# A minibinder against a Sphingomonas YdaS/YdaT antitoxin

An arginine stands out at this site on the target, a putative YdaS/YdaT antitoxin of a Sphingomonas toxin-antitoxin system. It sits near the end of a helix, beside a largely nonpolar patch of leucine, alanine and threonine.

Target sequence: MALEDHLESPLARAVRVTVGRQSGFARLIGRSQPYVHKLLQDGKRLPGEYVLTVEAATGVSKHDLRPDLYPREGAAPTGQDRPSDLVRAQ

Starting design, an 88-residue minibinder: SPEKASPAENRELVRQMNAIIAIGHARLAELRARGSSAVAEVQQLVIQIIIEKNDGIARFRKTGLSAKGALEKSRELLRRADELYRAQ

Computed backbone of the complex, before any changes:
Amino acid sequence: MALEDHLESPLARAVRVTVGRQSGFARLIGRSQPYVHKLLQDGKRLPGEYVLTVEAATGVSKHDLRPDLYPREGAAPTGQDRPSDLVRAQ
Amino acid sequence: SPEKASPAENRELVRQMNAIIAIGHARLAELRARGSSAVAEVQQLVIQIIIEKNDGIARFRKTGLSAKGALEKSRELLRRADELYRAQ
């Protein structure tokens, strides 16, 4: 396995480029630093409500942050492993 | 003078900060499209503006204190971003 996913997940990249890292990123999305730490520790993706804010602020693409919510044109639907109430990305 | 605000007063201050953020995003998007060397610095300033807004909202919720200081800081940060943007 390439360690790229572990080392440079889209969420981890967004945190890394934000002044203050986890603390700054938490304040960017209006949450606590432990909340951000937990997301990273558990390997979770950024919740959809923050995706556009984080894309605009950090330059990390919404298509990378949440490909299930913002699929690229022609991409295979990978969001089918999510609950059906979240399967419609758009 | 009063450090506290009503919810309606605070919503207006937040609305003004959101307008500032929209301008910051527009500047940043143009610099990114251009491949400008100023992207990194302007990006950090826009992030700081968003942090100021969120910190002001949190402070208001906890204490009732006005977000006026956050708005003033946001204006200052946008001025600095605009200076870098216009230099490109």

At the start, D55 on binder helix 2 forms a salt bridge with that arginine, target R27. Its neighbour N54 hydrogen-bonds to the backbone of target R27 and L28 and rests against G30. Along the same helix, I51 lies on target G24 and R27, I50 on target L28, I47 on target T18 and A57, and Q43 on target T58, while Q44 bonds to the backbone of target V17 and V19. From binder helix 1, H25 leans on target A56 and A57, and R32 hydrogen-bonds to their backbone.

All structures and binding effects described here are computed, not measured in a laboratory. Each mutant is made from the best design so far and compared with it.

1. H25V with Q48E is predicted to strengthen binding greatly. On helix 1, valine keeps the histidine's contact with target A56 but no longer reaches A57. On helix 2, E48 only grazes target V19, as the glutamine did, and binder Q44 loses its backbone hydrogen bonds. A compact nonpolar side chain may suit the alanine surface better than a polar ring, but the contacts do not explain so large a gain, and neither substitution is tested alone. Both are carried forward.

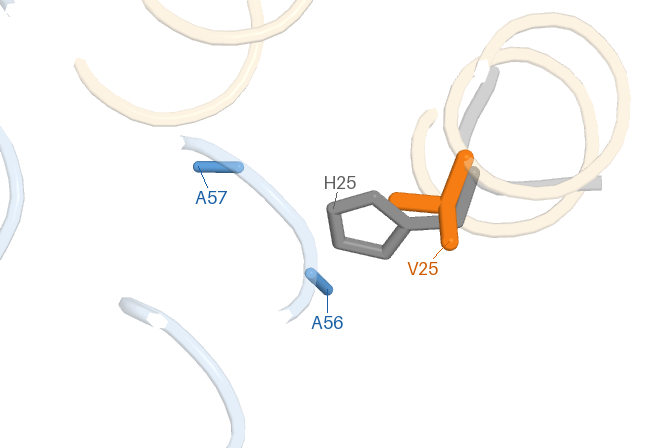
H25V beside target A56 and A57, with the old side chain in gray, the new one in orange and target residues in blue. Only one of the repeated predictions is pictured each time, with dashes for its possible hydrogen bonds; some don't hold up in repeat predictions, and the text doesn't count them.

2. Q43Y with I47M is far inferior by the score. Binder Q43 had rested on target T58, and I47 on target T18 and A57, but the mutant cannot be placed reliably on the target. A bulky ring and a flexible methionine may fit poorly where helix 2 lies close to the surface. Neither is kept.

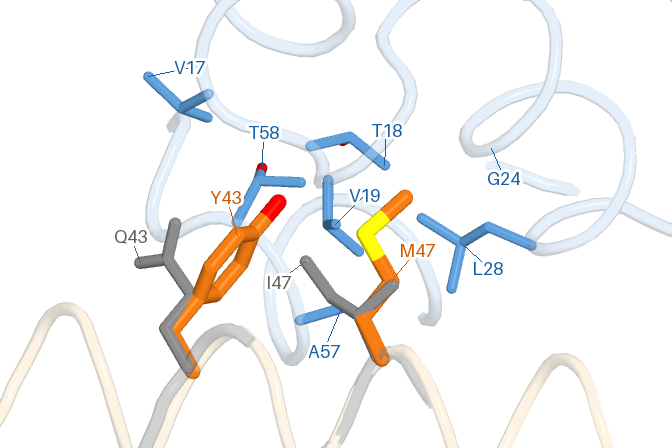
Q43Y and I47M overlaid on the earlier pose, near target T18, A57 and T58.

3. Combining R32Q and I50V is predicted to weaken binding sharply. Glutamine loses the arginine's hydrogen bonds to the backbone of target A56 and A57. Binder I50 touches target L28 and T53 in the best design so far, whereas valine reaches only L28. The binder shifts, bringing its Q44 against target V19. Both substitutions shorten a side chain, so lost reach is a likely cause, and the mutant is dropped.

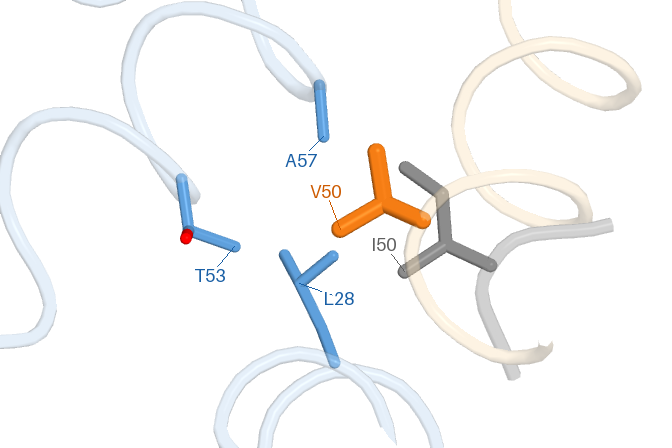
I50V with target L28, T53 and A57.

4. The I47V, D55S mutant is much inferior by the score and is set aside. Where isoleucine sat against target T18 and A57, valine merely brushes L28 and A57, and serine gives up the salt bridge to target R27. Binder Q43 trades its contact with target T58 for a bond to the A57 backbone, R32 loses its bond to target A56, and N54 leaves target G30. Poorer packing and the missing charge may both contribute.

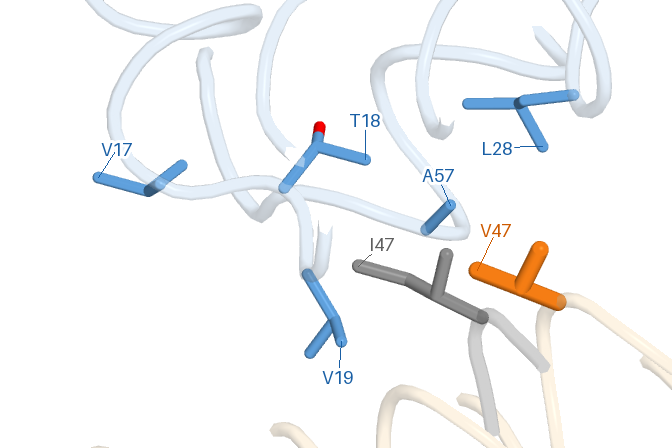
I47V among target T18, L28 and A57.

5. Together, Q43L, Q44W and E48F are predicted to weaken binding greatly. Of these helix 2 residues, only Q43 had a firm contact, with target T58; Q44 had no lasting partner and E48 skimmed target V19. No dependable bound structure emerges for the mutant, so the cause is uncertain. Adding hydrophobic bulk at this edge does not create a new contact patch in the model, and the substitutions are discarded.

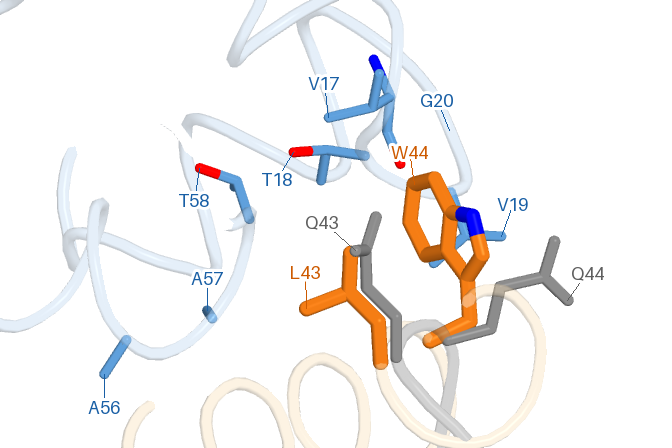
Q43L and Q44W superimposed on the earlier pose, by target V17, V19 and T58.

6. Binder L28K with I51R is far inferior by the score and goes no further. The binder's L28, on helix 1, had lightly touched target A56 and A57, while I51 lay against target G24 and R27. The mutant's position on the target is unresolved. An arginine at 51 would bring positive charge beside target R27, which could repel it, although the new lysine may share the blame.

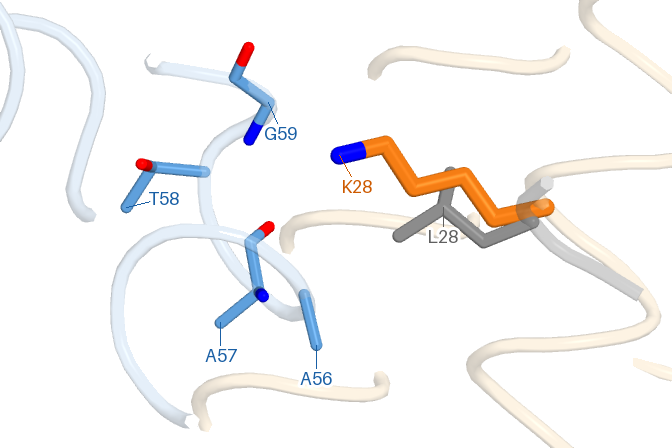
Binder L28K overlaid on the earlier pose, facing target A56 through G59.

7. A large loss of binding strength is predicted for Q43L with N54K. The substitutions remove the glutamine that met target T58 and the asparagine that bonded to the backbone of target R27 and L28, and no convincing complex results. Lysine lacks the short amide's hydrogen-bonding geometry and would add positive charge near target R27, either of which could hurt. The best design so far is unchanged.

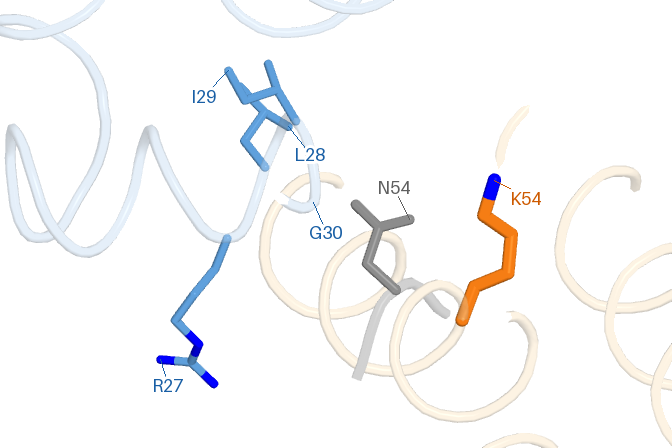
N54K placed on the earlier pose, next to target R27 through G30.

8. N54S with D55E is predicted to weaken binding markedly. Glutamate preserves the salt bridge to target R27, but serine keeps none of the asparagine's contacts with target R27, L28 and G30. Binder I47 also leaves target T18, while Q44 settles on target V19. Serine is probably too short to reach the backbone, though the longer acid could also displace the helix. Keeping the charge pair is not enough, and the mutant is not adopted.

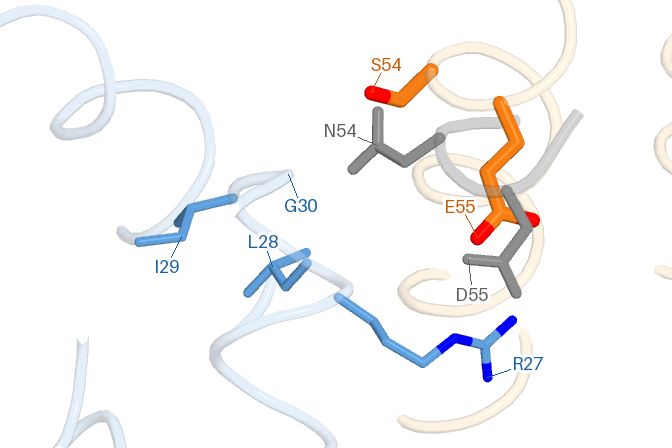
N54S and D55E beside target R27, L28 and G30.

9. The N18P, S37P, G56A mutant is superior by the score. These binder positions lie in helix 1, a loop and helix 2 respectively, and none has a lasting contact with the target before or after, so the interface does not explain the gain. Alanine generally favors a helix more than glycine does, and proline can stiffen a loop, so the binder may hold its shape better. Proline within a helix is usually disruptive, however, and the separate effects are unknown. All three are carried forward.

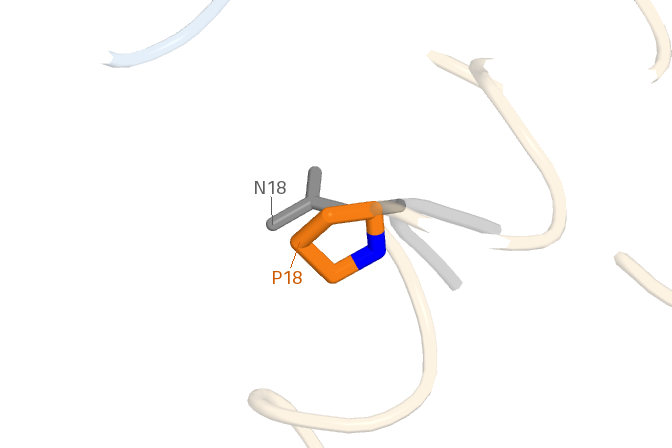
N18P on the binder, with no target residue near enough to draw.

10. R32E with Q43N is far inferior by the score to the new best design so far. Binder R32 had bonded to the backbone of target A56 and A57, and Q43 had leaned on T58; the mutant has no trustworthy placement. Those target residues close a helix, where exposed carbonyl oxygens generally welcome donors and positive charge. Glutamate offers neither, a plausible reason for the loss alongside the shortening at 43. Both substitutions are dropped.

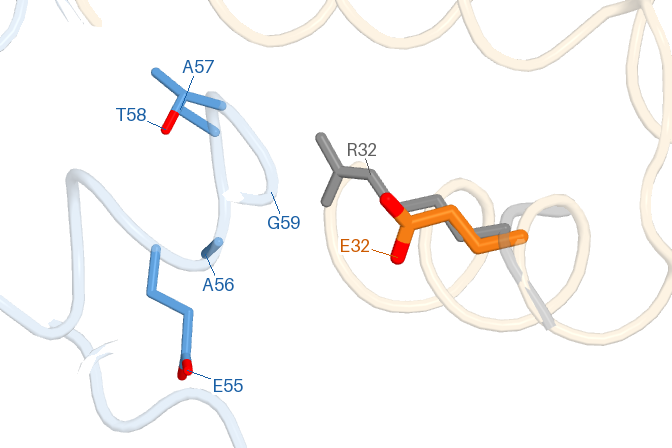
R32E superimposed on the earlier pose, with target E55 through G59.

11. I50Y with G69E leaves predicted binding about the same. Tyrosine retains the isoleucine's contacts with target L28 and T53 and extends to A57. Position 69, on binder helix 3, does not engage the target as either residue. Position 50 therefore seems to have room for an aromatic ring, but the added contact brings no evident benefit in this pairing, and I50 and G69 stay.

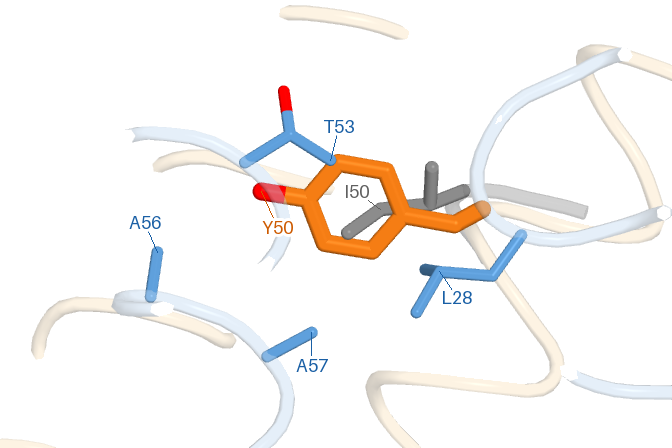
I50Y against target L28, T53 and A57.

12. R32V, I50A and N54R together are predicted to weaken binding severely. The binder moves: valine only skims target A56 through G59 in place of the arginine's hydrogen bonds, and alanine meets target R27 instead of L28 and T53. R54 loses the asparagine's backbone bonds and lies against target R27, putting like charges close together. Binder V25, Q43 and I47 also part from target A56, T58 and A57 respectively. Such widespread change cannot be assigned to one substitution, and none is kept.

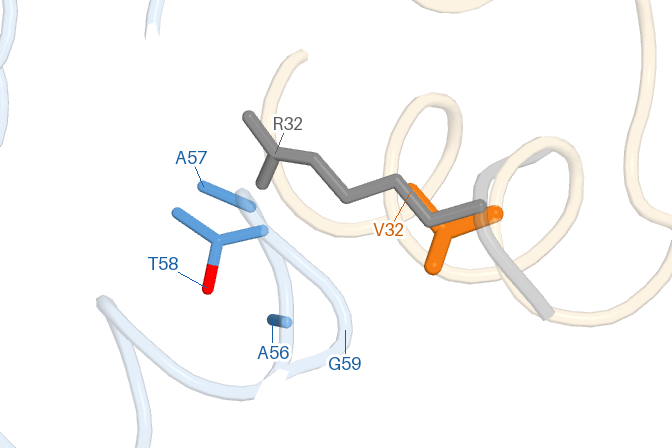
R32V near target A56 through G59, with the old binder laid onto the new pose.

13. The Q43I, I50Q, N54K mutant is greatly inferior by the score and is discarded. The original residues contacted target T58, the L28 and T53 patch, and the R27 and L28 backbone respectively, but the new contacts cannot be modelled with confidence. Lysine at 54 again accompanies a loss, as in mutant 7, and a polar amide at 50 may be a poor partner for the target's leucine.

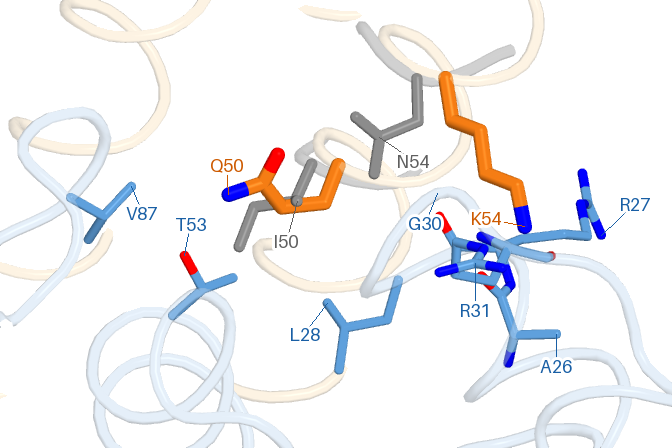
I50Q and N54K overlaid on the earlier pose, around target R27, L28, G30 and T53.

14. With V25D and I50G, binding is predicted to be much weaker. Valine had covered target A56, and isoleucine target L28 and T53; without them, no reliable binding arrangement is found. Aspartate would press a charge against a nonpolar surface, while glycine removes the side chain altogether and may loosen helix 2. Either could account for the result, and neither is retained.

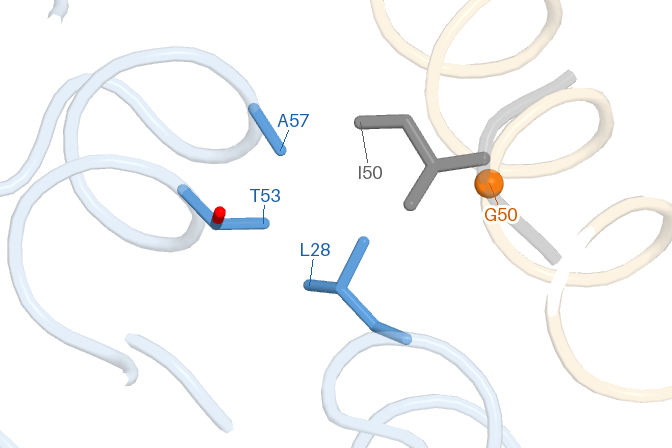
I50G placed on the earlier pose, opposite target L28, T53 and A57.

15. Binder L28V, K53W and N54Q give a mutant that is far inferior by the score. Valine loses the leucine's light touch on target A56 and A57, and tryptophan, like the lysine before it, finds no steady partner. Glutamine still bonds to the backbone of target L28 but lets go of R27 and G30. Elsewhere, binder R32 loses its backbone bonds, I50 slides from target T53 to A57, and Q43 gains a bond to the target A57 backbone. The longer amide may fit less precisely, though the changes on helix 1 could matter as much. The mutant is set aside.

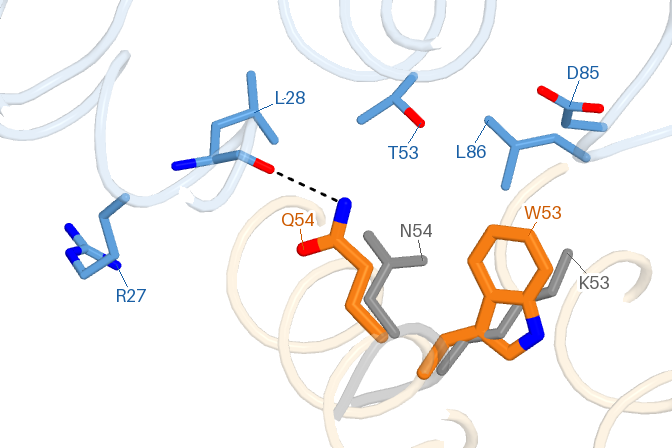
N54Q and K53W with target R27, L28 and T53, the old binder laid onto the new pose.

16. I50V with D55A is predicted to weaken binding substantially. Valine holds target L28 but loses T53, as in mutant 3, and alanine cannot pair with target R27. In the shifted complex, binder Q43 moves from target T58 to the V17 backbone, I47 exchanges target A57 for L28, and N54 loses its bond to target R27, while R32 gains one to the target T58 backbone. The new contacts apparently do not compensate, so I50 and D55 remain.

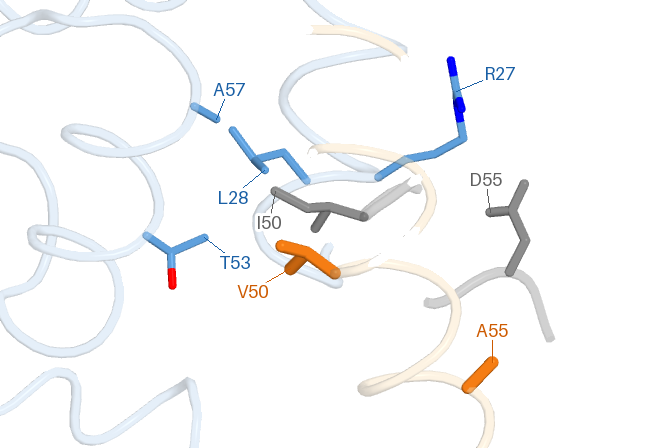
I50V and D55A beside target R27, L28 and T53.

17. By the score, V25L with R32T and I47Q is far inferior. The replaced residues had all contacted target A56 or A57, with I47 also reaching T18, and the mutant yields no credible docked structure. Threonine is probably too short to replace the arginine's backbone bonds, and glutamine puts a polar group in the middle of the nonpolar face. The effect of leucine cannot be separated from these, and all three are dropped.

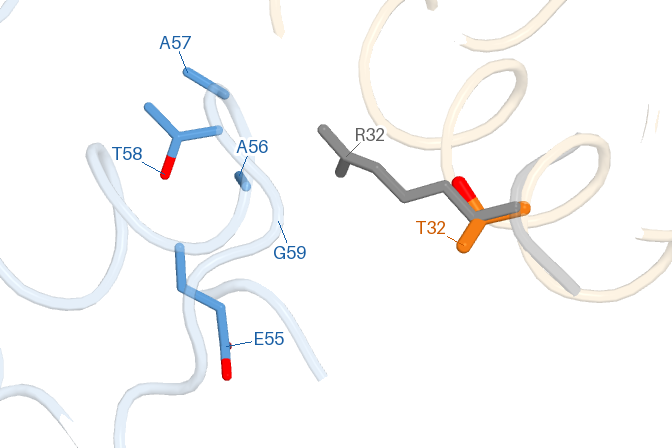
R32T superimposed on the earlier pose, near target E55 through G59.

18. V25M, R32K and I47F are together predicted to weaken binding greatly, and are not kept. Methionine adds target L52 to the contact with A56, and phenylalanine adds target L28 to T18 and A57. Lysine, however, only brushes target E55, A56 and G59, without the arginine's backbone bonds. This suggests that positive charge alone cannot replace the guanidinium group, although the larger nonpolar side chains might also fit badly despite their extra contacts.

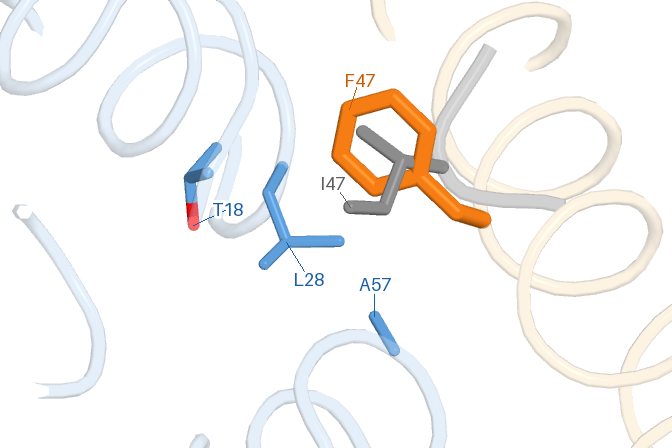
I47F among target T18, L28 and A57.

The best design overall is mutant 9, which carries H25V, Q48E, N18P, S37P and G56A. It is far superior to the starting design by the score, and its interface is predicted with confidence.

Final sequence: SPEKASPAENRELVRQMPAIIAIGVARLAELRARGSPAVAEVQQLVIEIIIEKNDAIARFRKTGLSAKGALEKSRELLRRADELYRAQ

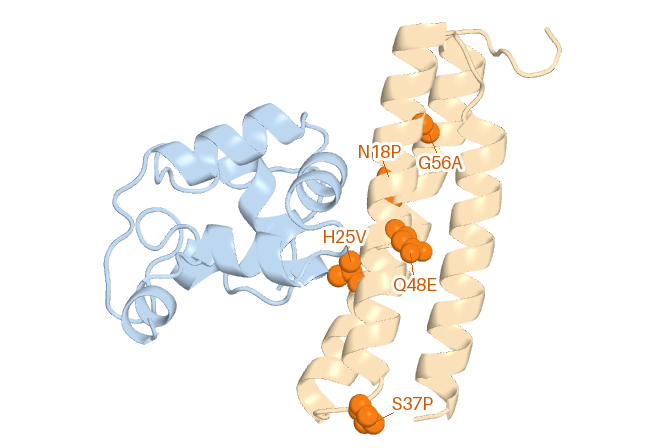
The final complex, with the target in pale blue, the binder in pale orange and side chains that differ from the start as orange spheres.

For this target, the predictions favor a nonpolar face held between polar anchors. At one end, binder R32 hydrogen-bonds to the backbone of target A56 and A57. At the other, N54 bonds to the backbone of target R27 and L28, and the acidic D55 pairs with the R27 side chain. Between them, isoleucines at binder 47, 50 and 51 cover target T18, A57, L28, T53 and R27, with tyrosine apparently tolerated at 50. A compact valine at 25 meets target A56, and glutamines at 43 and 44 rest on target T58 and V19.

The predictions disfavor replacing binder R32 or N54, even with close relatives, and removing the acid at 55. They also go against smaller or polar residues at 47 and 50, added hydrophobic bulk around 43 and 44, and positive charge near target R27. Because every mutant combines substitutions, these preferences are inferences, but the predicted gains come from mutants that leave the anchors and the isoleucines in place.